Interviewer: The target is a DNA-binding response regulator from Bacteroidota. What chemical problem does the site pose?

Designer: It is a mostly helical surface where greasy side chains lie among charged and polar ones. A binder has to cover the former without stranding the latter away from water. Every structure and outcome here is a computed prediction, not a laboratory measurement.

Interviewer: The target sequence is MNKINVVLVDDHKLFRDGLKSLLHNTEDITVVGEFGNANDLIEQMDQLAAQIIITDISMPGMNGIELTQYLAKKHPCIKTIILSMHNNKEFILSAMDAGAKAYLPKDIAGEELNKAIQEVNKGNEYFNQGISNIVMRSLMRGNKDDKNHGELTKRETEVLRLVADGFMNKEVADQLSISVRTIDCHKNNIMSKLGLNTTAELVKYAIKNHIIEVN

The starting 93-residue minibinder is SRSDAESDLLFFDLEFFLKNLVAKSRRLRGRYRRFLREFEERYEEARRSGDADDFLEEMVDRLEREFGDYLDEYEQEFVDRFREELRERRRRQ

Folding the sequences together gives this model.
Amino acid sequence: MNKINVVLVDDHKLFRDGLKSLLHNTEDITVVGEFGNANDLIEQMDQLAAQIIITDISMPGMNGIELTQYLAKKHPCIKTIILSMHNNKEFILSAMDAGAKAYLPKDIAGEELNKAIQEVNKGNEYFNQGISNIVMRSLMRGNKDDKNHGELTKRETEVLRLVADGFMNKEVADQLSISVRTIDCHKNNIMSKLGLNTTAELVKYAIKNHIIEVN
Amino acid sequence: SRSDAESDLLFFDLEFFLKNLVAKSRRLRGRYRRFLREFEERYEEARRSGDADDFLEEMVDRLEREFGDYLDEYEQEFVDRFREELRERRRRQ
């Protein structure tokens, strides 16, 4: 069974030690790195085989929401779980907007974290029912604009444009100075966000939304 | 105060660790849960009395005495680091 490579980011050393103790006894998970701040993680990202980053929000320098945004743009195959003492609606919504795949209160992390890691590794989101209710109420009040339409990141829009113009993944990677694997992850994220399954559907979407033009 | 906030952080760390023991251990779950409940119930009074750090040291020492033979290497390392943090805190005061 392949182990899930996890990295811990939290400026609180004893809490990180508690997390390592928790995850050590989980047979499918390996902690491959731990960091006290986001910048130290970013400096070592390319040397890690990380699949999931578990981060706190409240850290000096780059906070966990900013780190999540950075990872979504620069390392889209890596998934982020936020652990926080805060259950504030604004933090939860900001984390989800930044691309986090899970948000867990620290006080229940011992019971839920393994399950969250497993679900996130499968490609699912993991939010408890209370958080899901907060998100649903916020979307209803904020207006009914489609959640799945037009929410591509700037980088995803660039990838969609090049793919729709017929460039191969290697050519897209070369033009954007990123790896082919990263392009595959962007394409998968684009397909998931748009509910599309084929390149023809991507091209049609790109034309309809003025991402490319037919001459 | 600043001193109270630092003790509260250590309380949270040990509370989190104890909750993980409760969640992990089927055989010891009842014993860990009773220990955790005592820890949670007594902390606030110790905090108000100015005895928070003494209480935290008492509880981590009891944890090791009562359950030390059941802790794995990583759990024991947490206990050792927790105790070291308390000692360093006393040196700064």

That is our initial baseline. Mutations are always in the binder, and the first candidate has Leu10 to Met, Asp72 to Ser and Arg81 to Glu.

Designer: It is expected to reduce affinity sharply, and no reliable binding arrangement emerges. In the baseline, Leu10 grazes target Leu14, Asp72 hydrogen-bonds to target Asn25, and Arg81 forms a salt bridge with target Asp17. Those polar links may be lost, but no single mutation can be blamed.

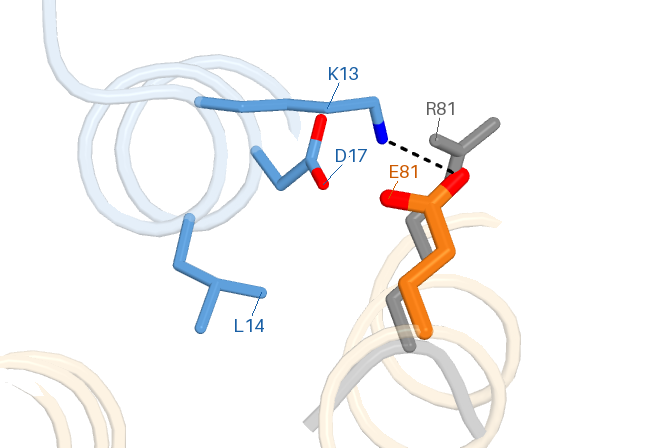
Arg81 to Glu near target Lys13, Leu14 and Asp17, with the old side chain gray, the new one orange and target residues blue. In every panel, a dashed line is a polar contact in that particular model; the description keeps to bonds found in a majority of the models.

Interviewer: What about Glu75 to Thr with Phe78 to Leu, both in helix 4?

Designer: A large reduction in affinity is expected, with the binder's placement uncertain. Glu75 only brushes target Ser21 and Asn25, while Phe78 lies across target Leu14, Asp17 and Gly18. Glycine leaves room for a broad ring, which leucine may fill poorly.

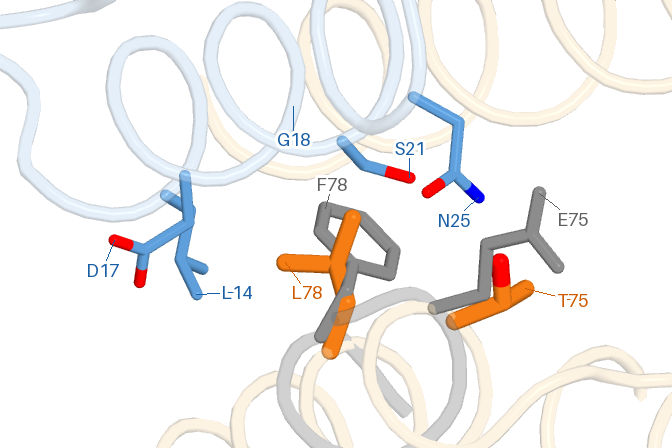
Phe78 to Leu and Glu75 to Thr, with target Leu14, Asp17, Gly18, Ser21 and Asn25.

Interviewer: And Leu9 to Gln, Lys24 to Arg and Tyr74 to Phe?

Designer: Expected affinity is about unchanged, so the baseline stays. Each keeps its target partners: His12 for position 9, Asn25 for 24, and Ser21 and His24 for 74. The tyrosine hydroxyl appears dispensable.

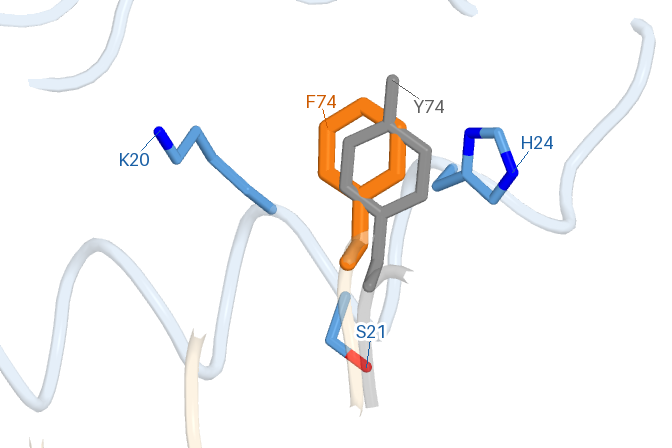
Tyr74 to Phe beside target Lys20, Ser21 and His24.

Interviewer: Suppose we combine Asn20 to Val and Glu75 to Arg.

Designer: That is expected to reduce affinity. Asn20 rests against target Leu22, and Glu75 lies at the edge, by target Ser21. Valine suits a helix only modestly and arginine reverses a charge, but without a dependable complex the cause stays open.

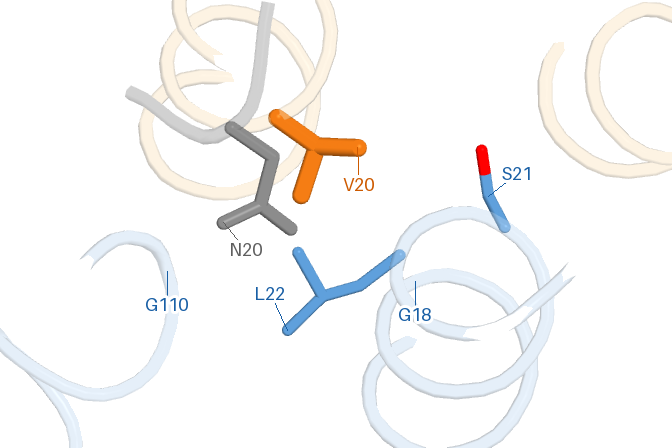
Asn20 to Val among target Gly18, Ser21, Leu22 and Gly110.

Interviewer: What does Asp13 to Tyr do, in helix 1?

Designer: It is expected to enhance affinity, and becomes the baseline. Aspartate hydrogen-bonds to target His12 and touches target Leu14. Tyrosine keeps both interactions and reaches target Phe15, while binder Arg81 now meets Leu14 too. A ring with a polar tip probably suits this greasy spot better than a charge does.

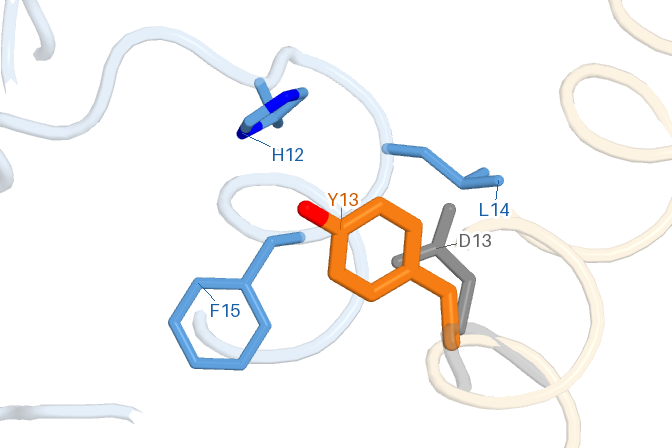
Asp13 to Tyr with target His12, Leu14 and Phe15.

Interviewer: From there, Phe12 to Glu, Tyr13 to Val and Tyr74 to His?

Designer: Together they are expected to reduce affinity greatly, leaving no credible docking. Phe12 had lain against target Met85, Lys106 and Asp107, where glutamate brings charge in place of a ring. Valine cannot offer Tyr13's hydrogen bond, and histidine gives position 74 a smaller, more polar ring. Any of these could matter.

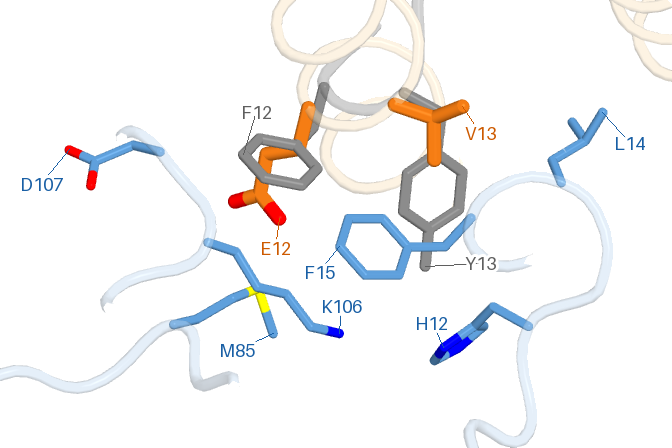
Tyr13 to Val and Phe12 to Glu, with target His12, Leu14, Phe15, Met85, Lys106 and Asp107.

Interviewer: How about Phe16 to Thr, Tyr74 to Thr and Phe78 to Leu?

Designer: The expected reduction in affinity is steep, and the binder finds no convincing position. Baseline Phe16 nestles among target Phe15, Gly18, Leu19 and Ala109. Threonine is probably too small and polar for that hollow, though the other rings disappear at the same time.

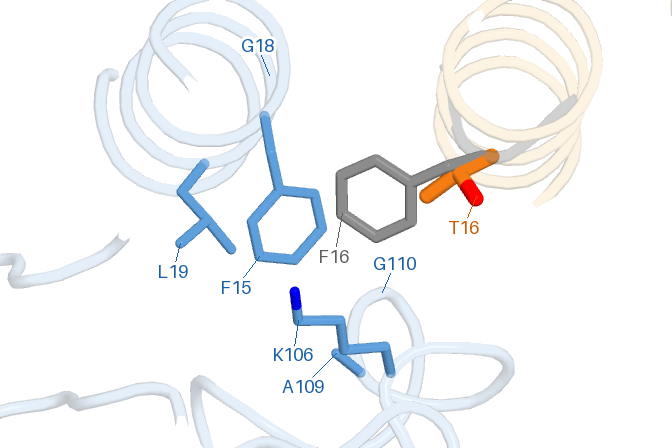
Phe16 to Thr, laid onto the earlier design's pose, with target Phe15, Gly18, Leu19, Lys106, Ala109 and Gly110.

Interviewer: And Phe16 to Ser, Asp72 to Tyr and Phe78 to Leu?

Designer: This too is expected to reduce affinity heavily, with no trustworthy complex. A ring at loop position 72, which only skims target His24 and Asn25, apparently cannot replace those lost on either side of target Gly18. Phe78 to Leu recurs in these losses, but never alone.

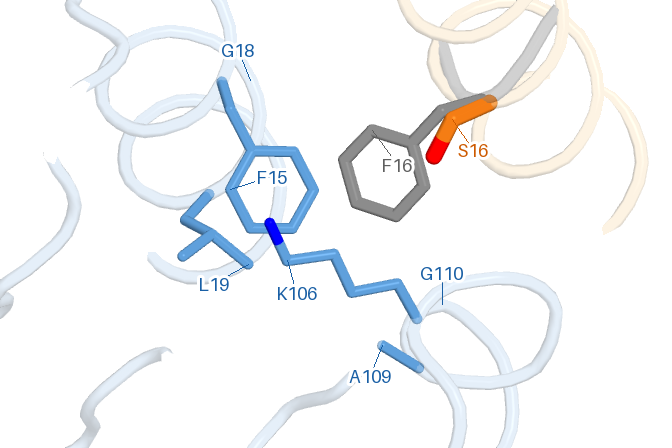
Phe16 to Ser, laid onto the earlier design's pose, with target Phe15, Gly18, Leu19, Lys106, Ala109 and Gly110.

Interviewer: What happens with just Phe82 to Leu?

Designer: It is expected to reduce affinity greatly. Both side chains touch target Leu14, so the contacts alone don't explain it. The ring may cover that leucine more fully, or support the binder's neighboring rings.

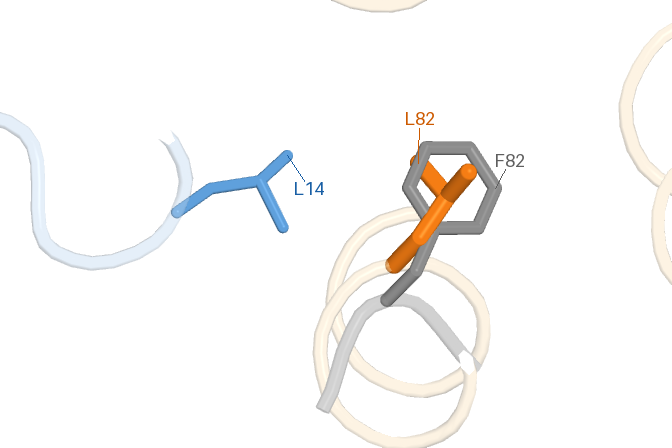
Phe82 to Leu against target Leu14.

Interviewer: Consider Leu9 to Gln, Glu41 to Arg and Glu75 to Asp.

Designer: This set is expected to enhance affinity, so all three enter the baseline. Gln9 turns a simple contact with target His12 into a hydrogen bond, and the shorter Asp75 bonds to target Ser21, which glutamate only grazed. Binder Asn20 gains a hydrogen bond to the backbone of target Gly18, and binder Lys24 bonds to Ser21. Arg41 has no lasting target contact. Better polar pairing may explain the gain, though Gln9 also appeared in a neutral candidate.

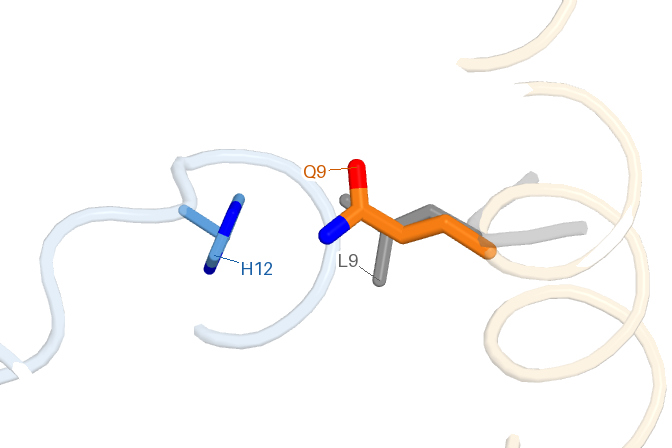
Leu9 to Gln beside target His12.

Interviewer: Next, Asn20 to Glu, Glu77 to Asp and Phe82 to Tyr?

Designer: Affinity is expected to be much reduced, and the binding geometry is unresolved. Glutamate would put charge beside target Leu22 and cannot donate Asn20's hydrogen bond. Position 77 stays acidic near target Asp17, and Tyr82 would add a hydroxyl near greasy target Leu14. Their effects can't be separated.

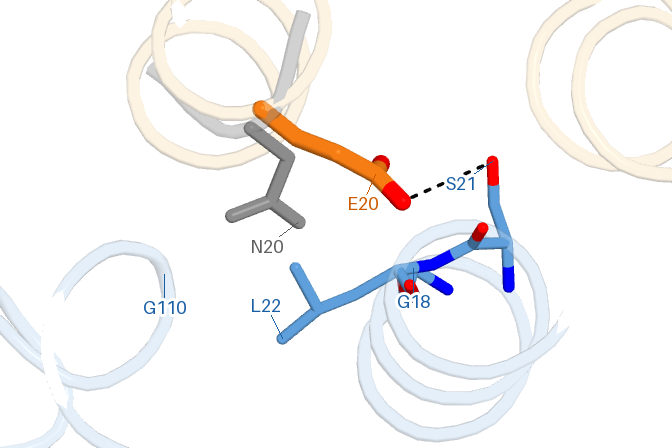
Asn20 to Glu among target Gly18, Ser21, Leu22 and Gly110.

Interviewer: What of Lys24 to Arg by itself?

Designer: It is expected to leave affinity much the same, and isn't kept. Arginine gives up lysine's bonds to target Ser21 and leans on target Asn25. Binder Asp72 gains a bond to Asn25 while Asn20 loses its bond to target Gly18. These edge interactions seem interchangeable.

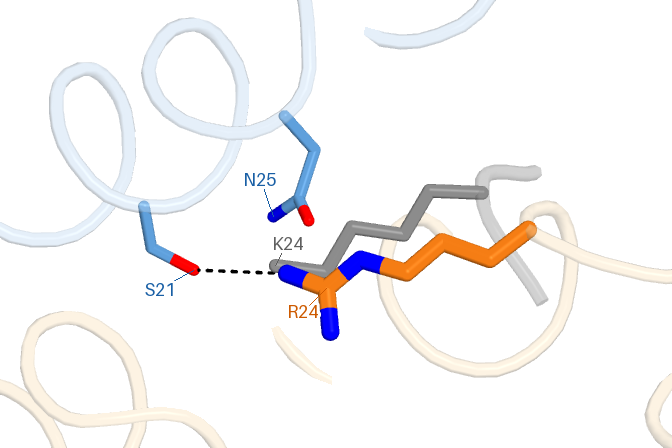
Lys24 to Arg with target Ser21 and Asn25.

Interviewer: And Phe12 to Tyr with Arg81 to Asp?

Designer: No real change in affinity is expected, so the baseline holds. Tyr12 retains target Met85 and Lys106 but not Asp107. Arg81 was attracted to target Asp17 and close to like-charged Lys13; aspartate swaps those relationships. Binder Glu77 also gains salt bridges with target Lys13 and Lys20, while Phe78 slips off target Gly18. An acid at 81 can thus be accommodated, which cautions against blaming Glu81 for the first candidate.

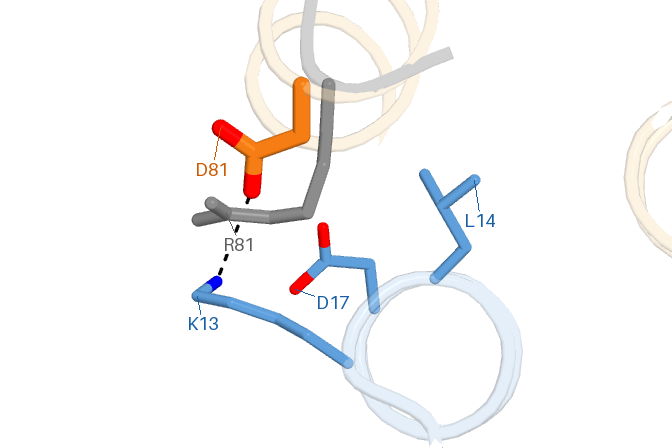
Arg81 to Asp near target Lys13, Leu14 and Asp17.

Interviewer: How do Ala23 to Ile, Asp72 to Leu and Glu85 to Lys fare?

Designer: They are expected to reduce affinity substantially. Leu72 meets target His24 and Lys85 meets target Leu14 more firmly, but Ile23 loses alanine's faint touch on target Gly110. Binder Asn20 now contacts Gly110, and both it and Lys24 lose their hydrogen bonds. Bulk at 23 might disturb the fit, but the cause is unclear.

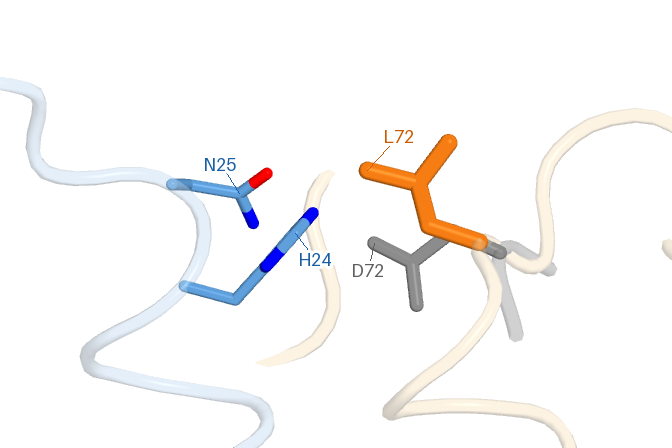
Asp72 to Leu beside target His24 and Asn25.

Interviewer: What about Val60 to Gly, in helix 3, with Glu84 to Arg?

Designer: The pair is expected to enhance affinity and joins the baseline. Neither position holds a steady target contact, before or after. Binder Phe16 regains contact with target Ala109, while the Asn20 and Lys24 hydrogen bonds vanish, so those bonds seem inessential. Any benefit is presumably indirect.

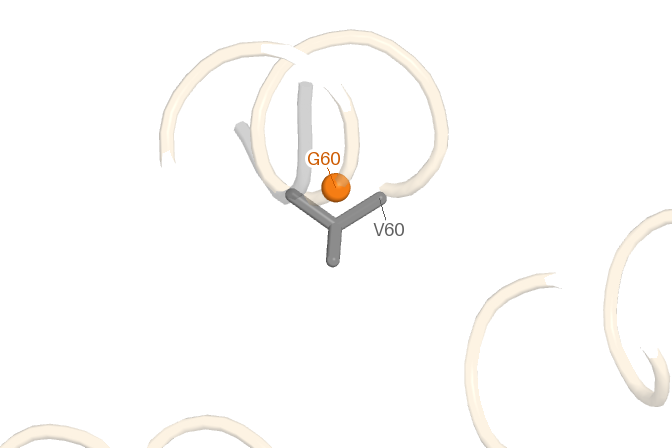
Val60 to Gly, with no target residue close enough to draw.

Interviewer: Then Gly30 to Arg and Gln76 to Arg?

Designer: Affinity is expected to stay about level, and neither is adopted. Neither position engages the target in either form, so the added charge probably faces water.

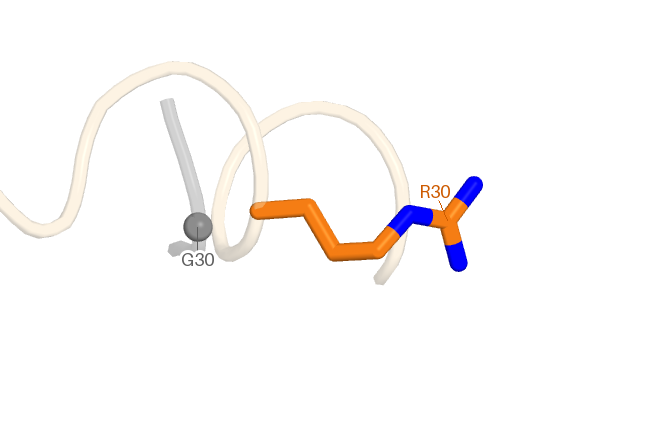
Gly30 to Arg, with no target residue close enough to draw.

Interviewer: And Leu10 to Ile, Arg26 to Lys and Arg83 to Phe?

Designer: A large reduction in affinity is expected. Ile10 sits more firmly against target Leu14 than leucine did, and the other positions stay clear of the target. The contacts don't account for the loss; a branched residue in helix 1 or an exposed phenylalanine might unsettle the binder.

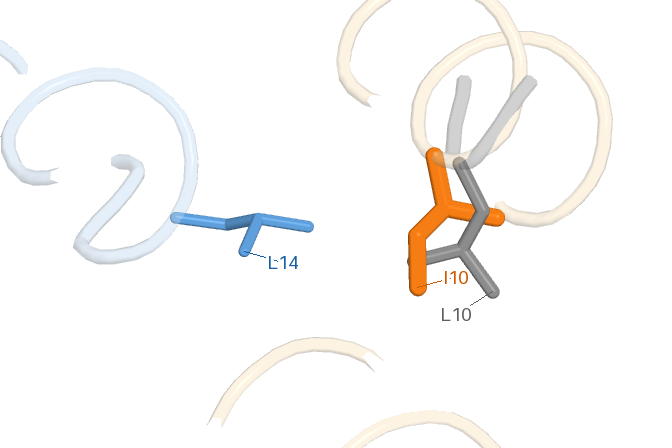
Leu10 to Ile beside target Leu14.

Interviewer: Which design comes out best overall?

Designer: The baseline carrying Leu9 to Gln, Asp13 to Tyr, Glu41 to Arg, Val60 to Gly, Glu75 to Asp and Glu84 to Arg. Its interface is confidently predicted, and it is expected to enhance affinity greatly over the start.

Its sequence is SRSDAESDQLFFYLEFFLKNLVAKSRRLRGRYRRFLREFERRYEEARRSGDADDFLEEMGDRLEREFGDYLDEYDQEFVDRFRRELRERRRRQ

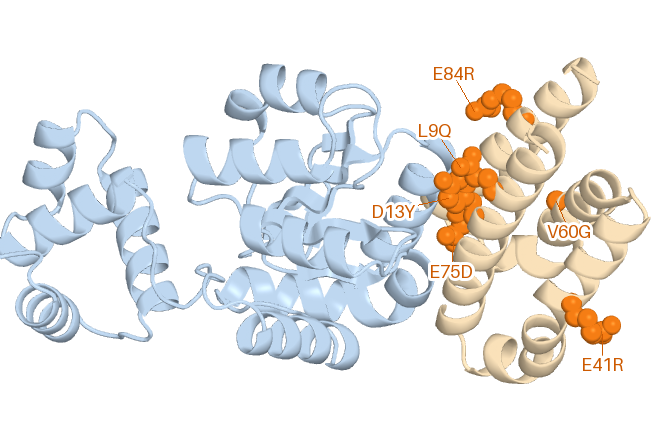
The whole final complex, with the target pale blue, the binder pale orange and side chains that differ from the start as orange spheres.

Interviewer: So what does this target want from a binder?

Designer: The predictions favor aromatic rings from helices 1 and 4 over target Leu14, Phe15, Gly18 and Leu19. Single mutations support Tyr13 and Phe82 most directly, while the case for Phe16 and Phe78 rests on combinations. Positions 12 and 74 appear to accept phenylalanine or tyrosine. At the rim, the predictions favor hydrogen-bonding side chains, with Gln9 at target His12 and Asp75 at target Ser21, and leave latitude at 24 and 81. They argue against shrinking the rings and, less firmly, against replacing Asn20 or assuming that extra contact at the edge will help.